User: How does this minibinder sit on its target, the head-tail joining protein?

Target: MNFYEGLRDDTAGPLIAQFGQLATYRVFGAETYDNATGKTTKGSPTDTAIQMLDLPMREREFTEAVTAQADAMLLVAAKELNAAGVTPAVDNEVIFGSKTYRILSINTVGPSSVAVIYKMAVQNA

Starting design: DDEEEEEEFKEEVRKTLDSLADTFEQLYEIYAAEGGPDAEKKLAKIREMAKKLREKAKKILNQ

Here is the predicted structure of the unmutated complex.
């Protein structure tokens, strides 16, 4: 097991799962454009249950533009997203308790080859 | 080349450990401010985990 994979799977993942709560990670299918209405719509969602934490937004971890728009920061274990086959992306959504969030920006902890955790700046959708 | 790659690897490990510890210390501060019936248990666990990550990061620096 790579050292970063050990951090991902044996340290960060279990800790987030222990203190987190179950949330719904929502991935949208391809966007569609309706010529009749002139509107673009997101495709059908695929929902995955993922343990996460929400925290107050910290300015040092994102740009000022992102920080000004964000309502929270989500901590998401890469272990759980990898197990679910989910690649996180901007504009995906998260349902956390009664709140629906949209992902504005993702900051990855770990090297480019192995994400350990994702820090996601989110805004109320 | 291999020595430079090894040192870059160690520094990335240290940064990762410190970033994780920073994150869990932020979580500690939030739960400490909120309180509640389970707060003491959560706080103790979070502090212990952040401390372990910091100790691991220091160990990498001392190799």
């Amino acid at each position: 097991m790579n050292f970063y994979e050990g951090l991902r799977d044996d340290t960060a993942g279990p800790l987030i799962a222990q203190f987190g709560q179950l949330a719904t990670y929502r991935v949208f299918g391809a966007e569609t454009y309706d010529n009749a209405t002139g509107k673009t719509t997101k495709g059908s969602p695929t929902d995955t249950a993922i343990q996460m934490l929400d925290l107050p937004m910290r300015e040092r971890e994102f740009t000022e533009a992102v920080t000004a728009q964000a309502d929270a920061m989500l901590l998401v274990a890469a272990k759980e997203l990898n197990a679910a086959g989910v690649t996180p992306a901007v504009d995906n959504e998260v349902i956390f308790g009664s709140k629906t969030y949209r992902i504005l920006s993702i900051n990855t902890v770990g090297p480019s080859s192995v994400a350990v955790i994702y820090k996601m700046a989110v805004q109320n959708a | 080349d291999d020595e430079e790659e090894e040192e870059e690897f160690k520094e990335e490990v240290r940064k990762t450990l410190d970033s994780l510890a920073d994150t869990f210390e932020q979580l500690y501060e939030i739960y400490a401010a909120e309180g509640g019936p389970d707060a003491e248990k959560k706080l103790a666990k979070i502090r212990e985990m952040a401390k372990k990550l910091r100790e691991k990061a220091k160990k990498i620096l001392n190799q």

Expert: The binder's first helix lies across a mostly hydrophobic surface, from target F3 and Y4, past V109 and L75, to L55 and R58. Its second helix covers target L15, Q18 and F19. All structures and binding effects here are computed, so they are presumably reasonable guesses rather than measurements.

User: How does the K42Q mutant bind compared with the starting design?

Expert: It is predicted to bind about as well. Lysine in the second helix rests against target F19, while the glutamine cannot be placed reliably. The starting design remains the current lead.

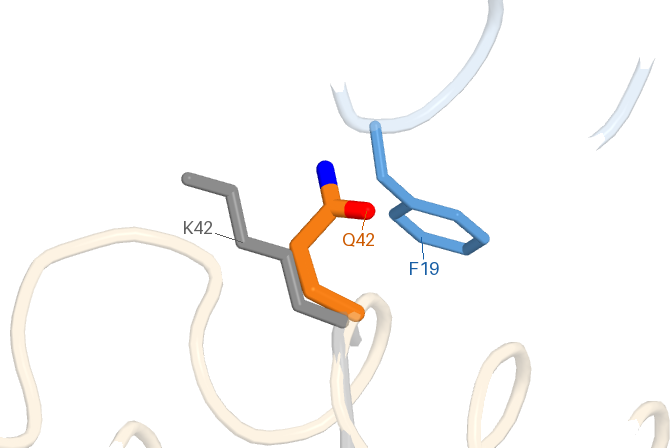
K42Q overlaid on the earlier pose near target F19, with the old side chain gray, the new one orange and target residues blue. The close-ups each come from a single predicted structure, whose polar contacts are dashed; the text goes by what most predictions agree on, which may be fewer bonds.

User: Is the mutant with L17V, S19A and I46V a stronger binder?

Expert: Yes, it is predicted to be stronger and becomes the current lead. In the first helix, valine at 17 meets target F3 where leucine met L7, and alanine at 19 stays against target V109. In the second, valine at 46 retains target F19. Alanine may suit a helix and a nonpolar neighbor better than serine, but this mutant cannot separate the three replacements.

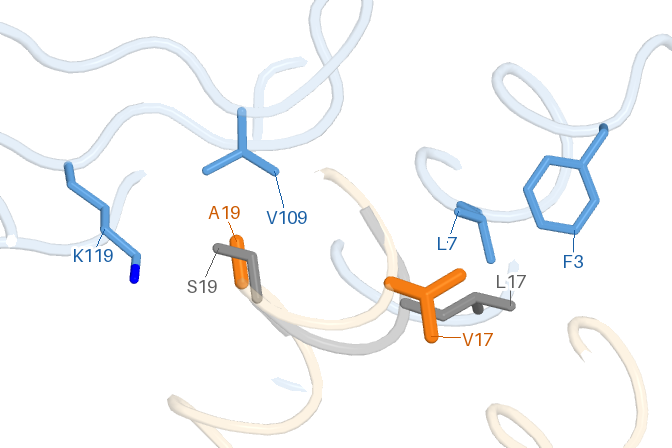
S19A and L17V with target F3, L7, V109 and K119.

User: What does K56V do to affinity?

Expert: It lowers predicted affinity. The second-helix lysine grazes several target residues, including D10 and T11, whereas valine settles against target F3, which binder V17 no longer contacts. Losing a positive charge near the aspartate may be the cost, as may valine's poorer fit in a helix.

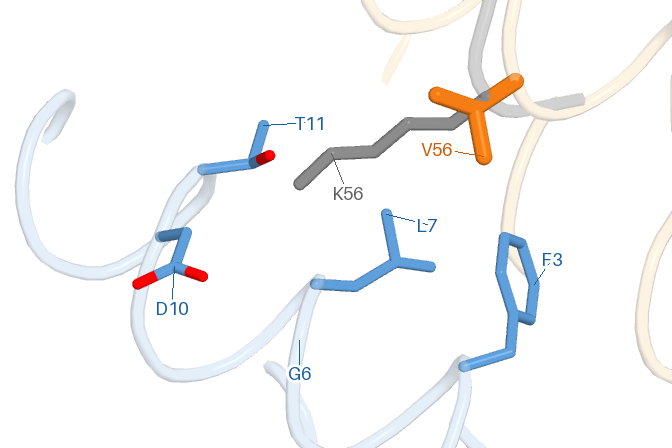
K56V with target F3, G6, L7, D10 and T11.

User: Is binding increased, decreased or unchanged by T16W, T23Q and Q26D?

Expert: Essentially unchanged in the prediction, so none is kept. Along the first helix, tryptophan extends beyond target Y4 to V109, G110 and P111, and glutamine at 23 hydrogen-bonds to target K119. Aspartate at 26 gives up a hydrogen bond to the target's P56 backbone and forms a salt bridge with target R58, but sits near the target's negative E59. Gains and losses may cancel.

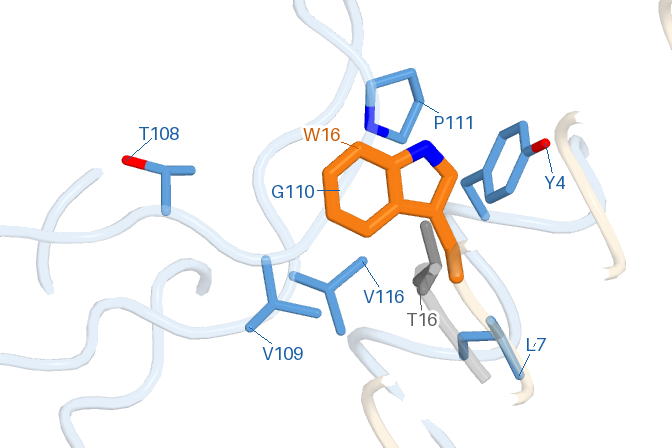
T16W with target Y4, V109, G110 and P111.

User: Up, down or flat: where does F9H take binding?

Expert: Up, by prediction, and H9 joins the current lead. Both rings only brush target Y4 from the first helix, so the local contacts do not explain the gain. Elsewhere, the backbone of binder A19 gains a hydrogen bond to target K119, and binder T23 meets target L15.

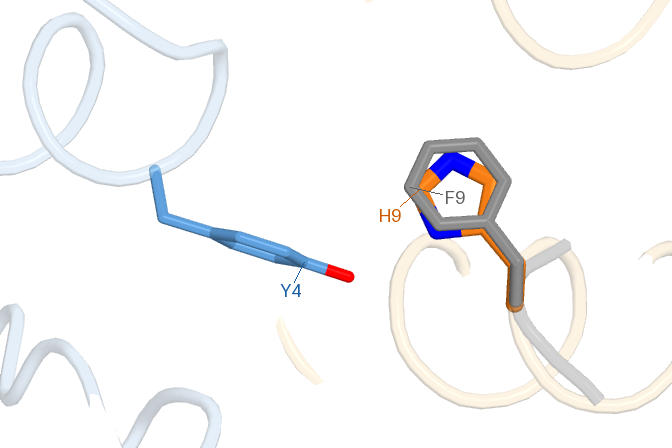
F9H beside target Y4.

User: How does the mutant with T16Y and K45L compare with the current lead?

Expert: It is expected to bind more weakly. Tyrosine keeps target Y4, reaches V109 and P111, and hydrogen-bonds to the G110 backbone. Leucine in the second helix adds target L15 to Q18 and F19. However, binder V13 loses both its packing and its backbone hydrogen bond with target Y4, so the larger ring may gain contacts at a neighbor's expense.

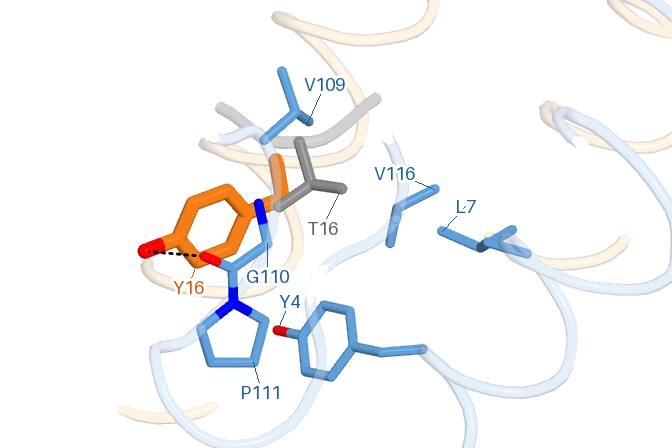
T16Y with target Y4, V109, G110 and P111.

User: Do Q26D and Y31V make a stronger binder?

Expert: No, a far weaker one is predicted. Aspartate again pairs with target R58 but loses L55 and the P56 backbone bond, and now lies near the target's acidic E61. Valine, late in the first helix, still touches target F19. Q26D was tolerated in different company, which casts suspicion on losing the tyrosine without proving it.

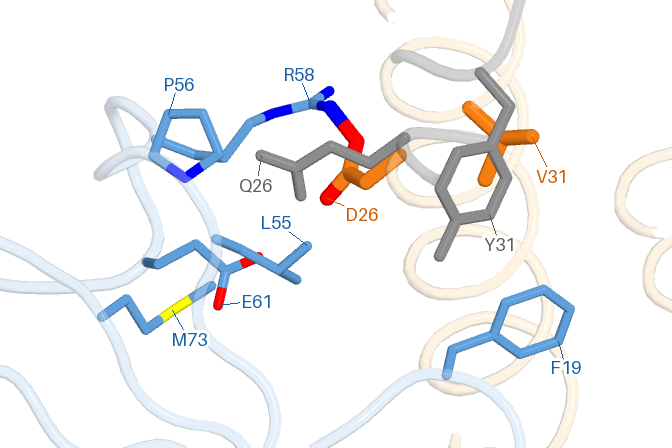
Q26D and Y31V with target F19, L55, P56, R58 and E61.

User: What do E25L, E29Q and Y31R do to affinity?

Expert: They lower modelled affinity sharply. Binder E25 skims target R58 and binder E29 forms a salt bridge with it, while neither replacement holds a lasting contact. Arginine at 31 stays on target F19 and even hydrogen-bonds to its backbone. Both mutants lacking Y31 fare badly, suggesting that an aromatic ring suits this spot, though neither changes it alone.

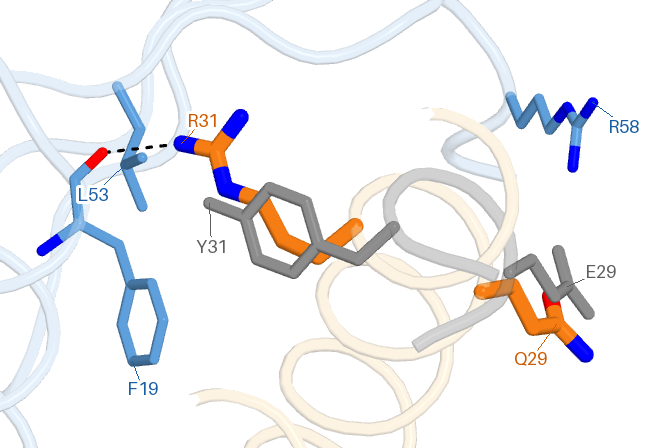
Y31R and E29Q with target F19, L53 and R58.

User: How would you classify the effect of Q26P?

Expert: Predicted binding is greatly decreased. Proline still lies against target L55 and R58 but cannot donate glutamine's hydrogen bond to the target's P56 backbone. It also probably distorts the first helix, consistent with binder A19 losing target V109 and K119.

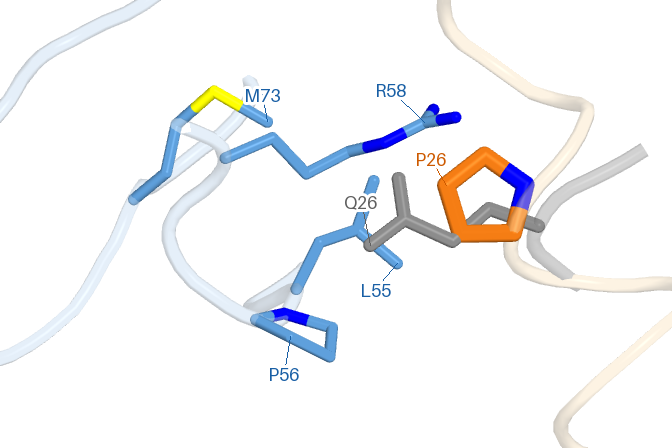
Q26P with target L55, P56, R58 and M73.

User: Is binding up, down or flat with E12Y and V13M?

Expert: Far down, as computed. In the first helix, tyrosine keeps target P111 and adds Y4. Methionine retains target F3 and Y4, but the backbone hydrogen bond from position 13 to Y4 disappears. Two bulkier side chains may crowd this end of the interface.

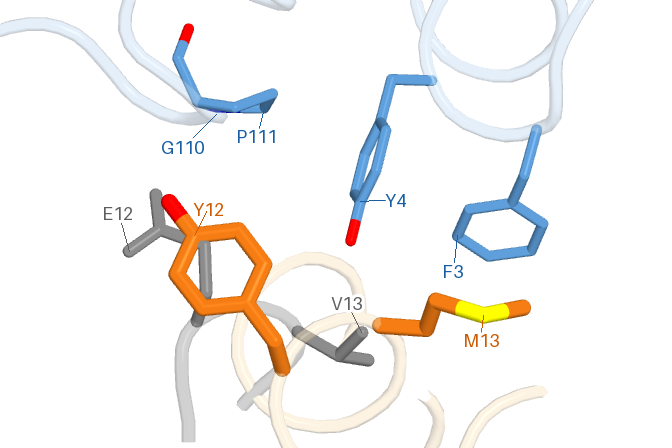
V13M and E12Y with target F3, Y4, G110 and P111.

User: How does the mutant with E12D, E29Q and I60V bind?

Expert: More weakly than the current lead, according to the prediction. The shorter aspartate loses target P111, glutamine gives up the salt bridge to target R58, and valine near the end of the second helix keeps target F3. Either lost contact could contribute.

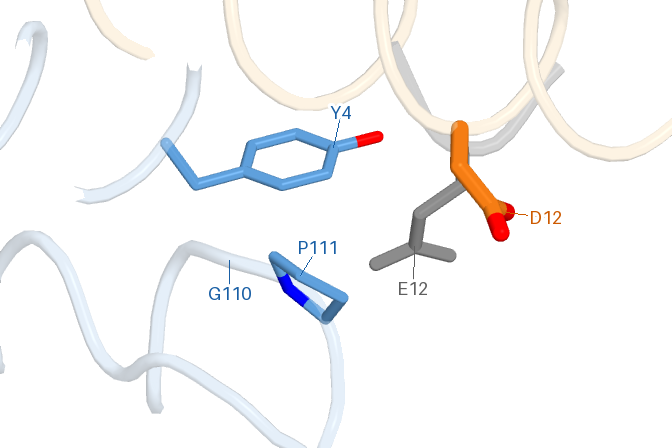
E12D with target Y4, G110 and P111.

User: Is the mutant with K42N and I60E stronger?

Expert: Yes, it is predicted to be stronger, and both replacements enter the current lead. Asparagine, like lysine, only skims target F19, and glutamate rests on target F3 as isoleucine did. Binder E12 gains contact with target Y4, but these small changes offer no clear explanation.

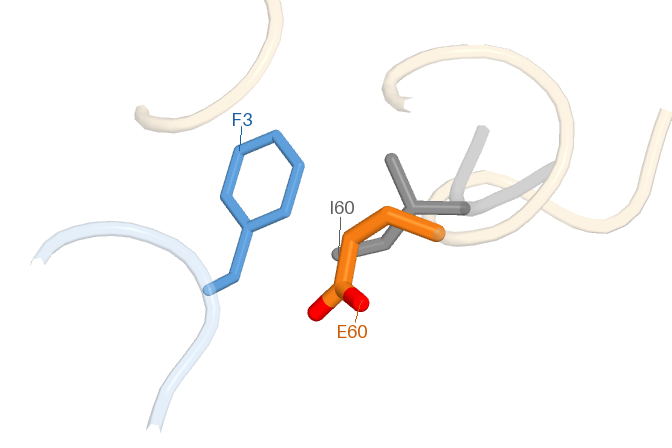
I60E beside target F3.

User: What happens to affinity with L27S and M49L?

Expert: Predicted affinity falls. Leucine at 27, in the first helix, fits against target F19, L53 and L55, a greasy patch that small, polar serine hardly reaches. In the second helix, leucine at 49 keeps target P14 and L15 but loses methionine's contact with F19. Thinner hydrophobic coverage is the likely cost.

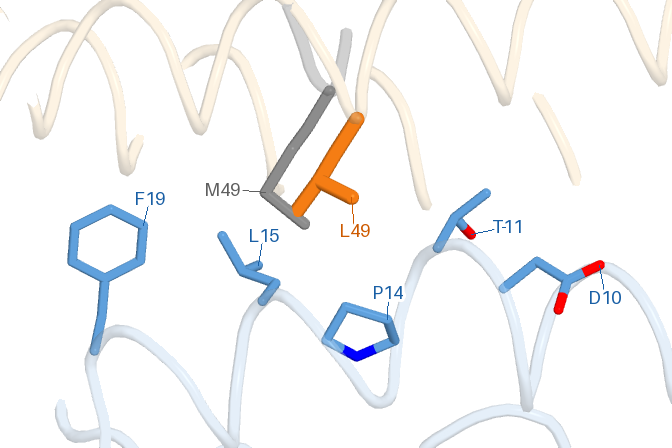
M49L with target P14, L15 and F19.

User: Does L20F leave binding increased, decreased or unchanged?

Expert: Decreased, in the prediction. Leucine, midway along the first helix, sits against target L7, V116 and I117. Phenylalanine keeps those and adds target T11, A12 and L15, while binder F24 loses T11. The ring may be too large for a space that leucine already fills.

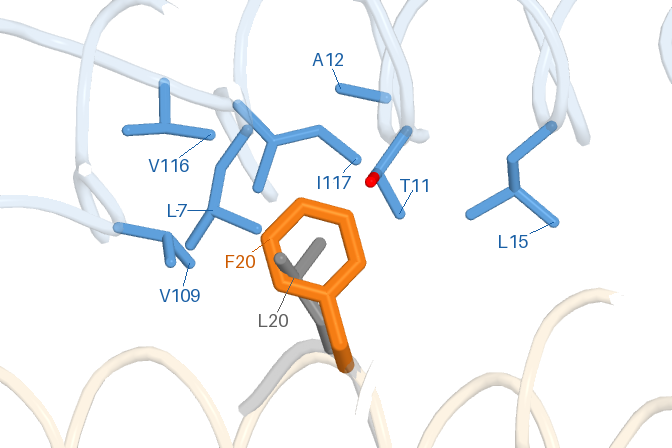
L20F with target L7, T11, A12, L15, V116 and I117.

User: Up, down or flat for V17T, D22M and E29K?

Expert: About flat, as modelled, so the current lead stays. Threonine loosens the contact with target F3. Binder positions 22 and 29 both lose salt bridges to target R58, though methionine at 22 meets target E61 and removes a negative charge near target E59. These first-helix salt bridges seem dispensable, or their loss is offset.

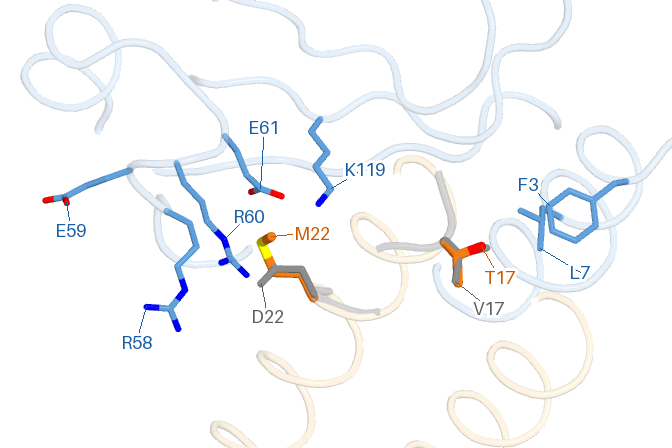
D22M and V17T with target F3, R58, E59 and E61.

User: How does E60S compare with the current lead?

Expert: It is predicted to bind about equally and is not kept. Serine touches target F3 as glutamate does, suggesting that this position needs neither a negative charge nor a long side chain.

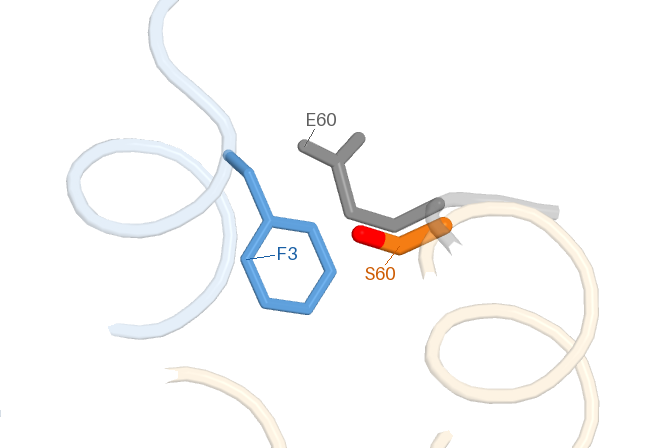
E60S beside target F3.

User: Does V46I give a stronger binder?

Expert: No, restoring the original isoleucine weakens predicted binding. Both side chains meet target F19, but with isoleucine, binder T23 loses target L15. The extra carbon may shift how the helices sit. This isolates one of the earlier replacements and supports valine in the current lead.

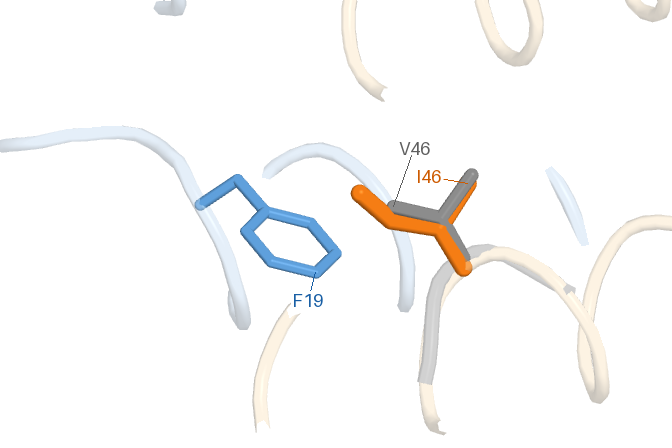
V46I beside target F19.

User: What do A39G and A57G do to affinity?

Expert: Expected affinity holds steady, and neither is kept. With alanine or glycine, these second-helix positions are peripheral: 39 makes no persistent target contact, and 57 only grazes target F3.

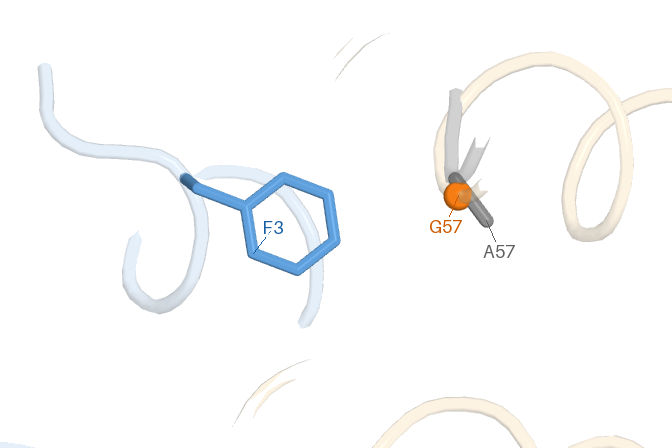
A57G beside target F3.

User: Which design comes out best, and what does this target want from a binder?

Expert: The best carries F9H, L17V, S19A, K42N, I46V and I60E. It is predicted to bind far better than the starting design, with a confidently modelled interface.

Final design: DDEEEEEEHKEEVRKTVDALADTFEQLYEIYAAEGGPDAEKNLAKVREMAKKLREKAKKELNQ

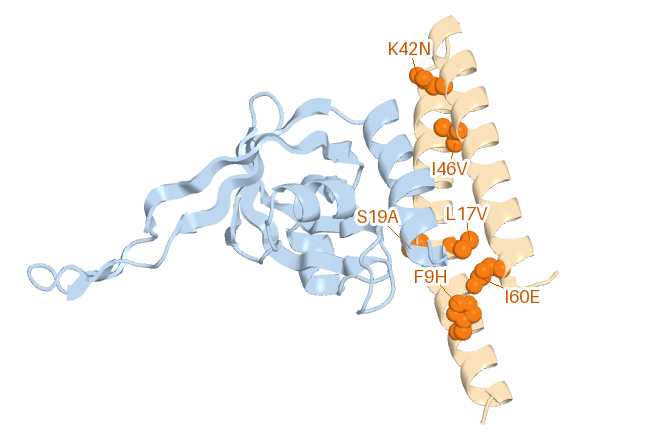
The final complex, with the target pale blue, the binder pale orange and side chains that differ from the start as orange spheres.

The predictions favor a hydrophobic face with closely fitted side chains. On the first helix, that means compact V13 against target F3 and Y4, leucine at 20 against target L7, V116 and I117, and probably leucine at 27 and aromatic Y31 beside target F19. Binder Q26 adds a hydrogen bond to the target's P56 backbone. On the second helix, valine at 46 and probably methionine at 49 suit target F19, while lysine at 56 pairs with target D10. At the edges, histidine is favored over phenylalanine at binder position 9, and position 60 accepts glutamate or serine.

They disfavor proline at 26, valine at 56 and extra bulk at 20 or 46. Less certainly, since those replacements came in groups, they also argue against enlarging 12 and 13 together, shrinking 27 or removing the ring at 31. Added contacts alone do not ensure better predicted binding, so a larger side chain should be judged also by what its neighbors lose.